The binder covers a largely helical surface of actinorhodin polyketide synthase, an enzyme system from actinomycetes, where exposed hydrophobic side chains lie among charged and polar ones. All structures and binding changes described here come from computation, not from laboratory measurement.

The target sequence, which may be a single domain of the synthase, is: MSEQQFTRSDLTRILLEGAGAEEGVDLNGDILDADFEELGYESLALLETGGRIEREYGISLDDTALTDVHTPRQLIELVNGQLLAAA

The starting binder, a 121-residue nanobody numbered sequentially along its chain, is: QVQLVESGGGLVQPGGSLRLSCAASGITFDFHAMGWYRQAPGKQRELVARSVPLVPSYYADSVKGRFTISRDNDKSTVYLQMNSLKPEDTAVYYCNIIQFDIEGSGLDQSWGQGTQVTVSS

Structure prediction before any mutation:
């Protein structure tokens, strides 16, 4: 397979497949720098989201690192860093 | 705007040590890949060390065991500890940060101005 990159669209899909979207939250809007808790995603939802990403992309996301992730942008950067290192 | 400023270079004798610093502003780099590159006169710029969050650091074979990359997220600073320096380590050292394209594939890199390291007896 060609090089794999994790995008905003990938994250949005995974969030909807897992925890879904809270009423009134538009995941296609300006959310990249919003706190996940403000978007309606708490620790358990983030752990589930992380697990889905790990399985789909074949990477490891440490639970303690996920507790430091507050925004979609941070998560996207973290995942892509892991993919860069694995390649 | 992302700005990277390297410091800590200088003149040192073979076998000596230096600690380079790279202060970042305009970005919270906690989750970004960051690296040190070097360029000697007449040579291409080469990757020396790279720090990726949650991944063991990368080192070029020529510096393994002698150089250590580390981060201080509270100070927005990445370091390169250079021990057992050799004349062939003489170069301008550059810090960089990688920003991935959120909406598509690709990446951008931002670079500092560089700091000169000279290892000479």
């Amino acid at each position: 397979m060609s090089e794999q990159q994790f995008t905003r669209s990938d994250l949005t899909r995974i969030l909807l497949e897992g925890a879904g979207a809270e009423e009134g939250v538009d995941l296609n809007g300006d959310i990249l720098d919003a706190d996940f808790e403000e978007l309606g995603y708490e620790s358990l939802a983030l752990l589930e989201t992380g697990g889905r990403i790990e399985r789909e992309y074949g990477i490891s996301l440490d639970d303690t690192a996920l507790t430091d992730v507050h925004t979609p942008r941070q998560l996207i950067e973290l995942v892509n860093g892991q993919l860069l290192a694995a390649a | 705007q992302v700005q990277l400023v390297e410091s800590g270079g200088g003149l040192v004798q073979p076998g000596g040590s230096l600690r380079l610093s790279c202060a970042a502003s305009g970005i919270t780099f906690d989750f970004h890949a960051m690296g040190w590159y070097r360029q000697a006169p007449g040579k291409q710029r080469e990757l020396v060390a790279r720090s990726v969050p949650l991944v063991p650091s990368y080192y070029a074979d020529s510096v393994k065991g002698r150089f250590t990359i580390s981060r201080d997220n509270d100070k927005s600073t990445v370091y390169l500890q250079m021990n057992s320096l050799k004349p062939e380590d003489t170069a301008v050292y550059y810090c960089n940060i990688i920003q991935f394209d959120i909406e598509g594939s690709g990446l951008d890199q931002s670079w500092g101005q560089g700091t000169q390291v000279t290892v000479s007896s």

In CDR1 of the starting binder, Phe31 lies against target Asp68, Val69, Gln74 and Leu78, and His32 hydrogen-bonds to target Glu77. In CDR2, Val52, Leu54 and Val55 rest on the helical face. CDR3 sets Phe100 on that face too, then runs toward the target's N-terminus, where Glu103 forms a salt bridge with target Arg8 and the loop's backbone hydrogen-bonds to target Gln5.

Carrying Phe31Ser + Val55Ser + Ile102Val + Gly106Lys, the binder is predicted to interact far more weakly than the starting design. No reliable binding geometry emerges. The serines remove hydrophobic surface that covered target Val69, Leu78 and Ala85, a plausible cost, but the four mutations cannot be judged separately.

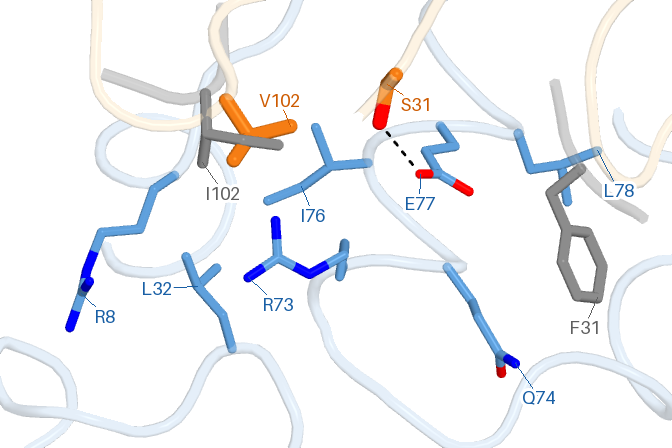
Binder Ile102Val and Phe31Ser near target Arg8, Leu32, Ile76 and Leu78, with old side chains gray, new ones orange and target residues blue. The close-ups each come from a single predicted structure, whose polar contacts are dashed; the text goes by what most predictions agree on, which may be fewer bonds.

In the Phe100Asp variant, modelled recognition of the target is much poorer. The phenyl ring lay across target Glu77, Asn80, Gly81 and Leu84, and without it the binder has no dependable placement. Aspartate probably covers too little of this helix and brings a negative charge close to Glu77.

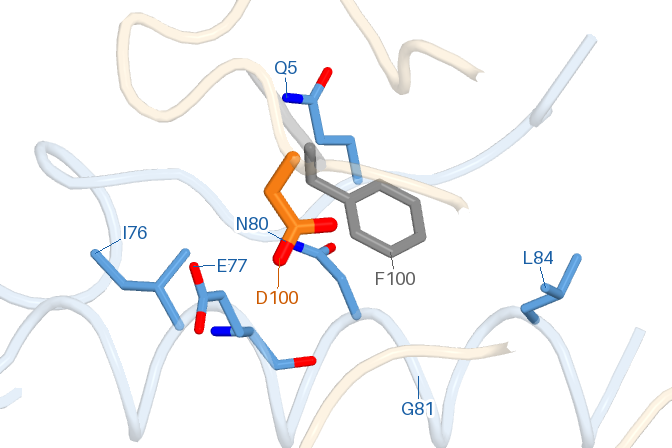
Binder Phe100Asp beside target Glu77, Asn80, Gly81 and Leu84.

Phe100Asn + Asp101Pro is a probable impairment in the prediction. The docking is again uncertain. Asparagine is neutral but still lacks the broad nonpolar face of Phe100, while proline constrains a backbone that hydrogen-bonded to target Gln5. Either could contribute.

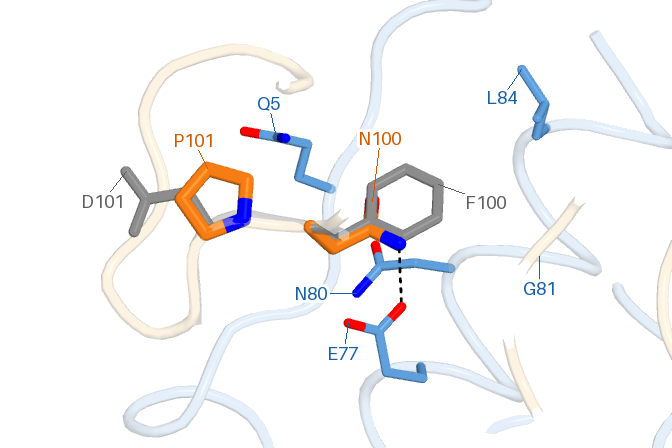
Binder Phe100Asn + Asp101Pro with target Gln5, Glu77 and Asn80.

The computed verdict on Gly106Gln is reduced binding. The glycine's backbone hydrogen bond to target Gln5 gives way to a glancing contact, and the backbone of binder Ser105 bonds to Gln5 instead. A side chain here may shift the loop into a less favorable fit.

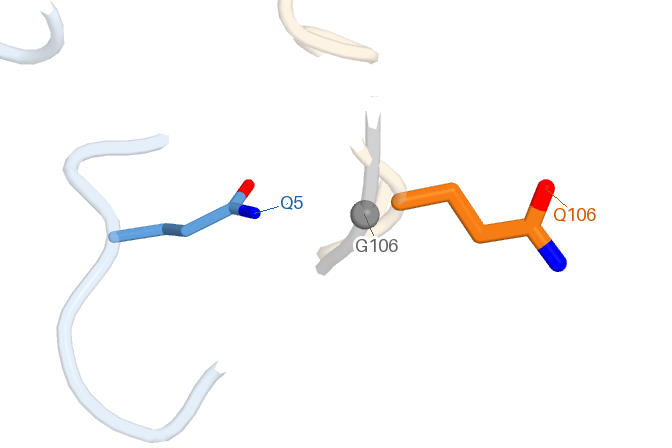
Binder Gly106Gln next to target Gln5.

According to the prediction, Phe31His + Ala33Phe + Gln99Tyr + Gly106Tyr makes the binder much worse at holding the target. The complex is too uncertain to assign contacts. Binder Ala33 and Gln99 only grazed target Leu84 and Glu77, and large rings may not fit there, although the more polar residue at 31 or the loss of Gly106 could equally be responsible.

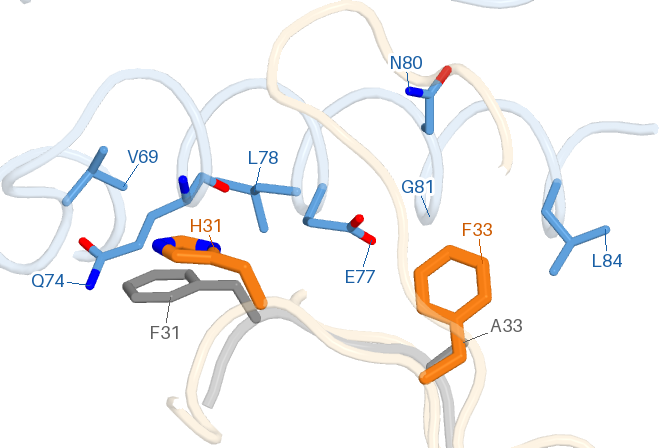
Binder Phe31His and Ala33Phe, superimposed on the earlier pose, near target Val69, Leu78 and Leu84.

Here His32Tyr + Val52Asn + Pro53Val + Glu103Asp sharply lowers predicted binding. No trustworthy pose remains. The set replaces the histidine bonded to target Glu77, puts a polar group where valine met target Gly81, removes a CDR2 proline and shortens the acid that reached target Arg8. Their individual effects are unresolved.

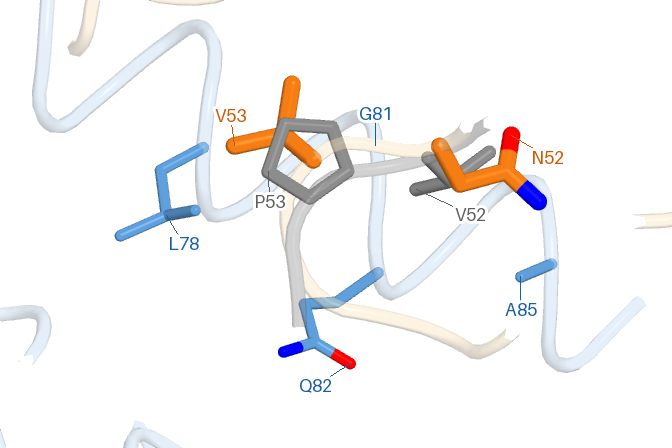
Binder Val52Asn and Pro53Val, overlaid on the earlier pose, with target Leu78, Gly81, Gln82 and Ala85.

With Ser105Val, the modelled interaction matches that of the best design so far, still the starting nanobody. Serine and valine both just brush target Gln5, which suggests that this side chain matters little. Binder Ile102 loses its packing against target Arg8 at no evident cost, and the mutation is not kept.

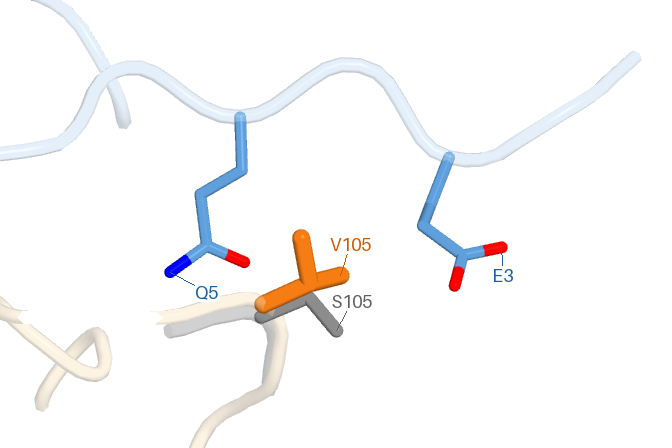
Binder Ser105Val near target Glu3 and Gln5.

In the Leu54Pro variant, predicted recognition is poorer. Leucine reached target Asp62, Ala65 and Leu78, whereas proline meets only Asp62. Binder Val55 also leaves target Ala85, and Phe100 leaves target Glu77, which Phe31 now touches. The short, rigid residue appears to uncover a hydrophobic patch and unsettle the wider interface.

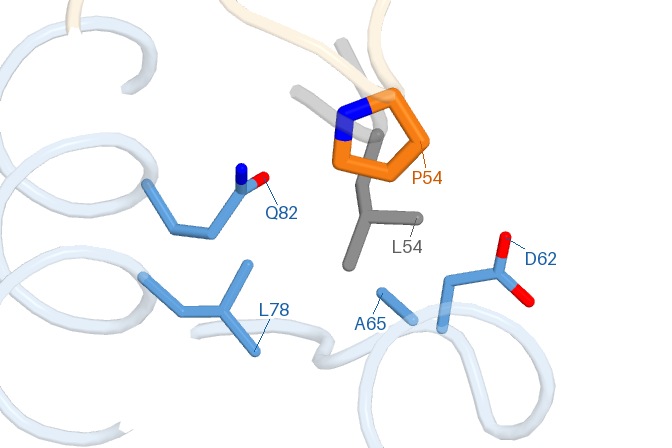
Binder Leu54Pro with target Asp62, Ala65 and Leu78.

For Pro53Leu + Ser105His, the calculation indicates a probable impairment. The original residues made only marginal contact, Pro53 with target Leu78 and Gln82 and Ser105 with target Gln5, and the variant has no well-defined pose. Contacts do not explain the result, though the proline may help shape CDR2.

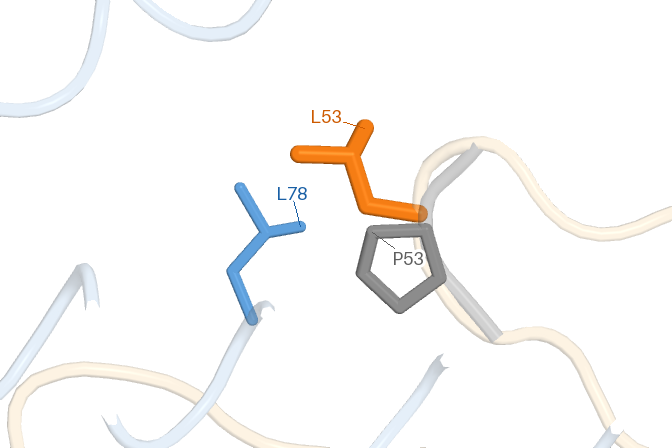
Binder Pro53Leu, placed on the earlier pose, beside target Leu78.

The verdict on Gly104Thr is essentially unchanged predicted binding. Threonine makes no lasting contact where the glycine backbone bonded to target Gln5, and the backbone bond between binder Ile102 and target Arg8 also disappears. These bonds seem dispensable in this setting. The starting design stays in place.

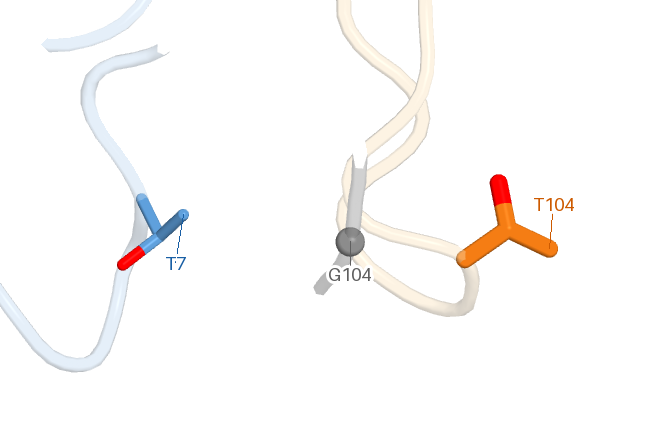
Binder Gly104Thr near target Thr7.

The prediction has Phe31Leu + Phe100Tyr making the binder far worse at holding the target. Although both mutations are conservative, the binder cannot be placed with confidence. Leucine offers less surface to the patch around target Val69 and Leu78, and tyrosine adds a hydroxyl that may be hard to accommodate near target Asn80 and Gly81. Either or both may be at fault.

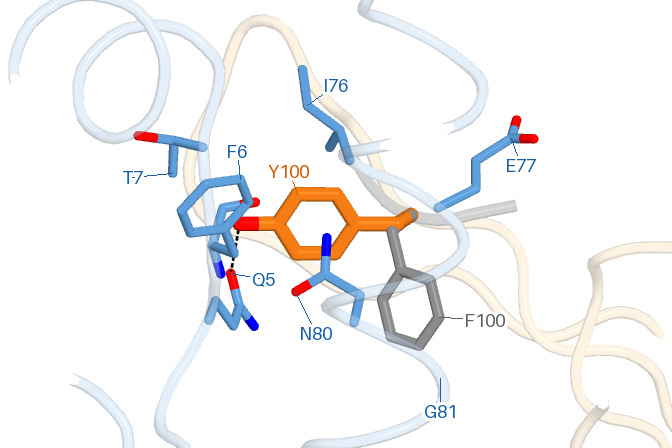
Binder Phe100Tyr among target Thr7, Glu77, Asn80 and Gly81.

His32Thr + Arg50Tyr greatly lowers computed binding. No settled geometry is found. Threonine may be too short to reproduce the histidine's hydrogen bond to target Glu77. Binder Arg50 only skimmed target Leu84, but replacing it removes a positive charge from a binder facing an acidic protein, so the cause remains open.

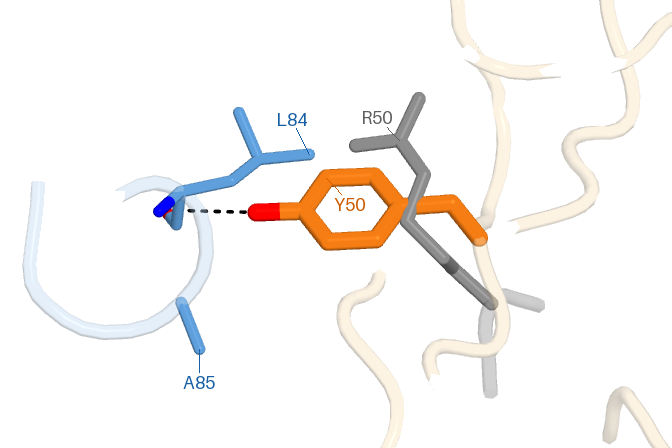
Binder Arg50Tyr near target Leu84 and Ala85.

Carrying Leu54Tyr, the binder forms a stronger predicted interaction than the best design so far. Tyrosine retains leucine's contacts with target Ala65 and Leu78, trades Asp62 for Thr64 and Asp68, and hydrogen-bonds to Asp68. A ring with a polar tip seems well matched to a nonpolar patch edged by an acid. Although binder Phe100 loses contact with target Gly81, this variant becomes the best design so far.

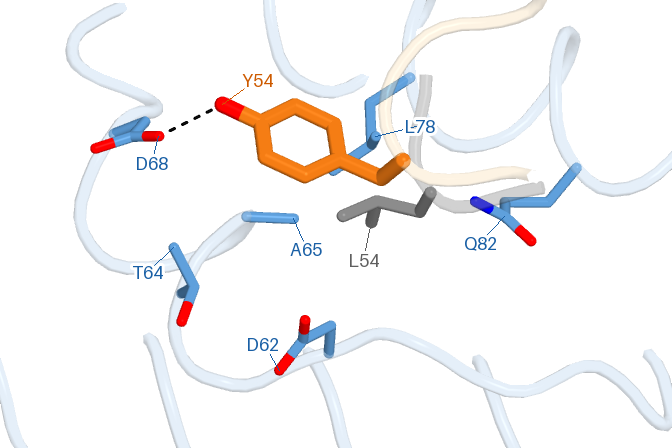
Binder Leu54Tyr with target Thr64, Ala65, Asp68 and Leu78.

In the Tyr54His variant, computed recognition is poorer than with tyrosine. Histidine still meets target Thr64 and Ala65 and bonds to Asp68, and its backbone gains a hydrogen bond to Gln82. However, it no longer packs against Leu78 or Asp68, and binder Phe100 loses its backbone bond to target Glu77. The hydrogen bond to Asp68 is apparently insufficient on its own.

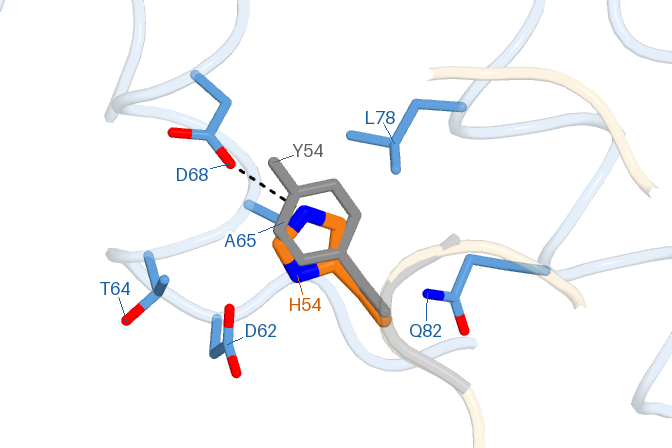
Binder Tyr54His with target Ala65, Asp68, Leu78 and Gln82.

Tyr54Arg is a probable impairment in the model. Arginine forms a salt bridge with target Asp68 and keeps Thr64 and Ala65, but it too gives up Leu78. Proline, histidine and arginine all miss Leu78 and all fall below the residue they replace, suggesting that nonpolar coverage here matters more than charge pairing. Tyr54 is retained.

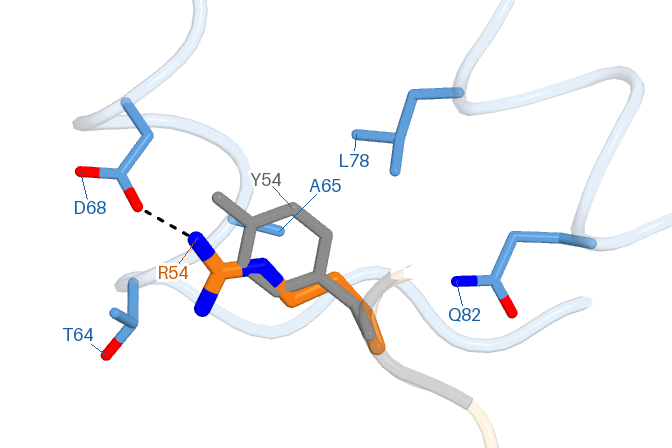
Binder Tyr54Arg with target Thr64, Ala65, Asp68 and Leu78.

The computed verdict on Ile102Arg + Gly106Asp is about the same binding as the Tyr54 design. Isoleucine bonded to the backbone of target Arg8 and nestled among Arg8, Leu32, Arg73 and Ile76, whereas arginine makes only a backbone hydrogen bond to Arg73. Asp106 loses the bond to target Gln5. Binder Phe100 moves from target Leu84 to Phe6 and Thr7, and Pro53 gains a backbone bond to target Gln82, which may offset the losses. Neither mutation is kept.

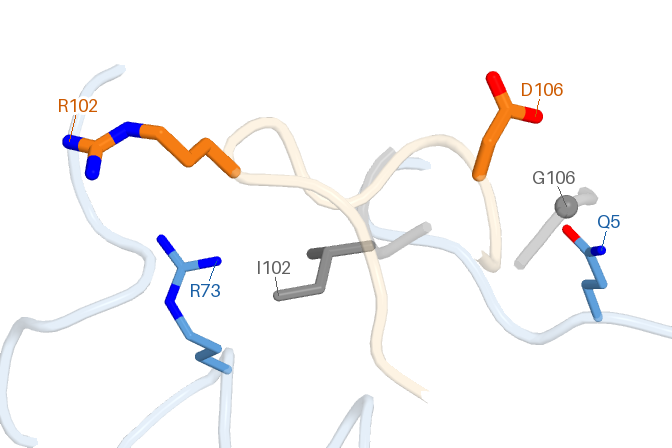
Binder Ile102Arg + Gly106Asp near target Gln5 and Arg73, with the previous binder overlaid on the new pose.

According to the prediction, Gly104Tyr leaves the binder no better or worse at holding the target. In the best design so far, Gly104 only grazes target Gln5 and Thr7. Tyrosine makes a backbone hydrogen bond to Gln5, while binder Phe100 loses its own to target Glu77. The ring finds no surface to cover, and the mutation is not adopted.

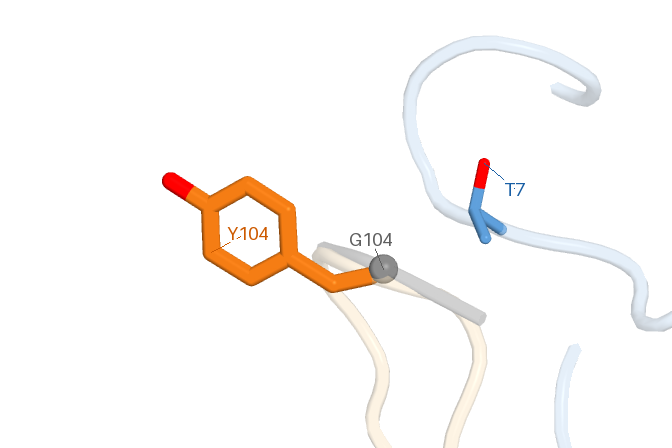
Binder Gly104Tyr near target Thr7.

Here Ile102Val + Gly104Glu raises predicted binding, and both mutations are carried forward. Valine preserves the backbone bond to target Arg8 and the nonpolar contacts with Leu32 and Ile76, while shedding packing against Arg8 and Arg73. Glu104 makes a backbone hydrogen bond to target Gln5, but so did Tyr104 without benefit. The gain cannot be assigned to either mutation, and the contacts do not clearly explain it.

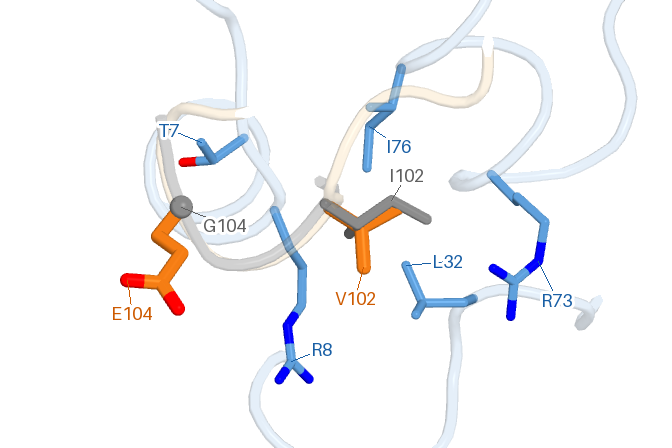
Binder Ile102Val + Gly104Glu with target Thr7, Arg8, Leu32 and Ile76.

With Phe29Ile + Ala33Pro + Ser105Gly + Gln109Glu, the expected interaction is stronger than that of the best design so far, and the set is kept. Pro33 rests on target Leu84, which alanine scarcely reached. Binder Phe100 regains target Gly81 but leaves Gln5 and Glu77. Positions 29 and 109 make no persistent contact before or after, and position 105 stays peripheral. Better coverage of Leu84 is a plausible contribution, but no variant isolates it.

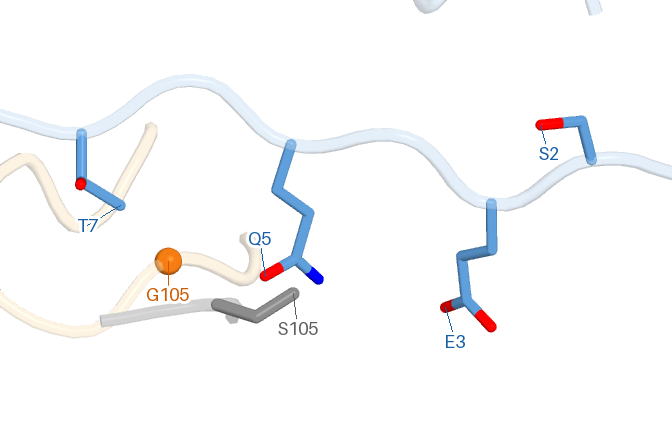
Binder Ser105Gly near target Ser2, Glu3, Gln5 and Thr7.

The best design overall carries Phe29Ile + Ala33Pro + Leu54Tyr + Ile102Val + Gly104Glu + Ser105Gly + Gln109Glu. It is predicted to bind far better than the starting nanobody, with a confidently modelled interface.

Its sequence is: QVQLVESGGGLVQPGGSLRLSCAASGITIDFHPMGWYRQAPGKQRELVARSVPYVPSYYADSVKGRFTISRDNDKSTVYLQMNSLKPEDTAVYYCNIIQFDVEEGGLDESWGQGTQVTVSS

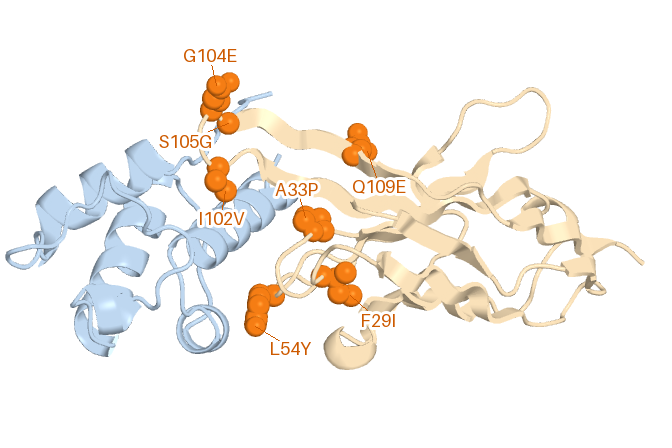
The final complex, with the target pale blue, the binder pale orange and side chains that differ from the start as orange spheres.

For this target, the predictions favor broad nonpolar coverage of the helical face, with polar partners at its edges. The clearest preferences are tyrosine at binder position 54, which covers target Ala65 and Leu78 while hydrogen-bonding to Asp68, and phenylalanine at 100, over target Asn80 and Gly81. Phe31 on target Val69 and Leu78, His32 on Glu77, Pro33 on Leu84, and Val52 and Val55 around Ala85 complete this face, although they were changed only in combinations. In CDR3, the favored design has a compact hydrophobic residue at 102 against target Leu32 and Ile76, glutamate at 103 paired with Arg8, and glycine at 106 bonded to Gln5. Positions 104 and 105 appear tolerant.

The predictions disfavor aspartate at 100, glutamine at 106, and residues at 54 that give up target Leu78, even in exchange for a salt bridge. They also argue for caution with Phe31, His32 and Pro53, since every combination that replaced one of them is predicted to bind worse.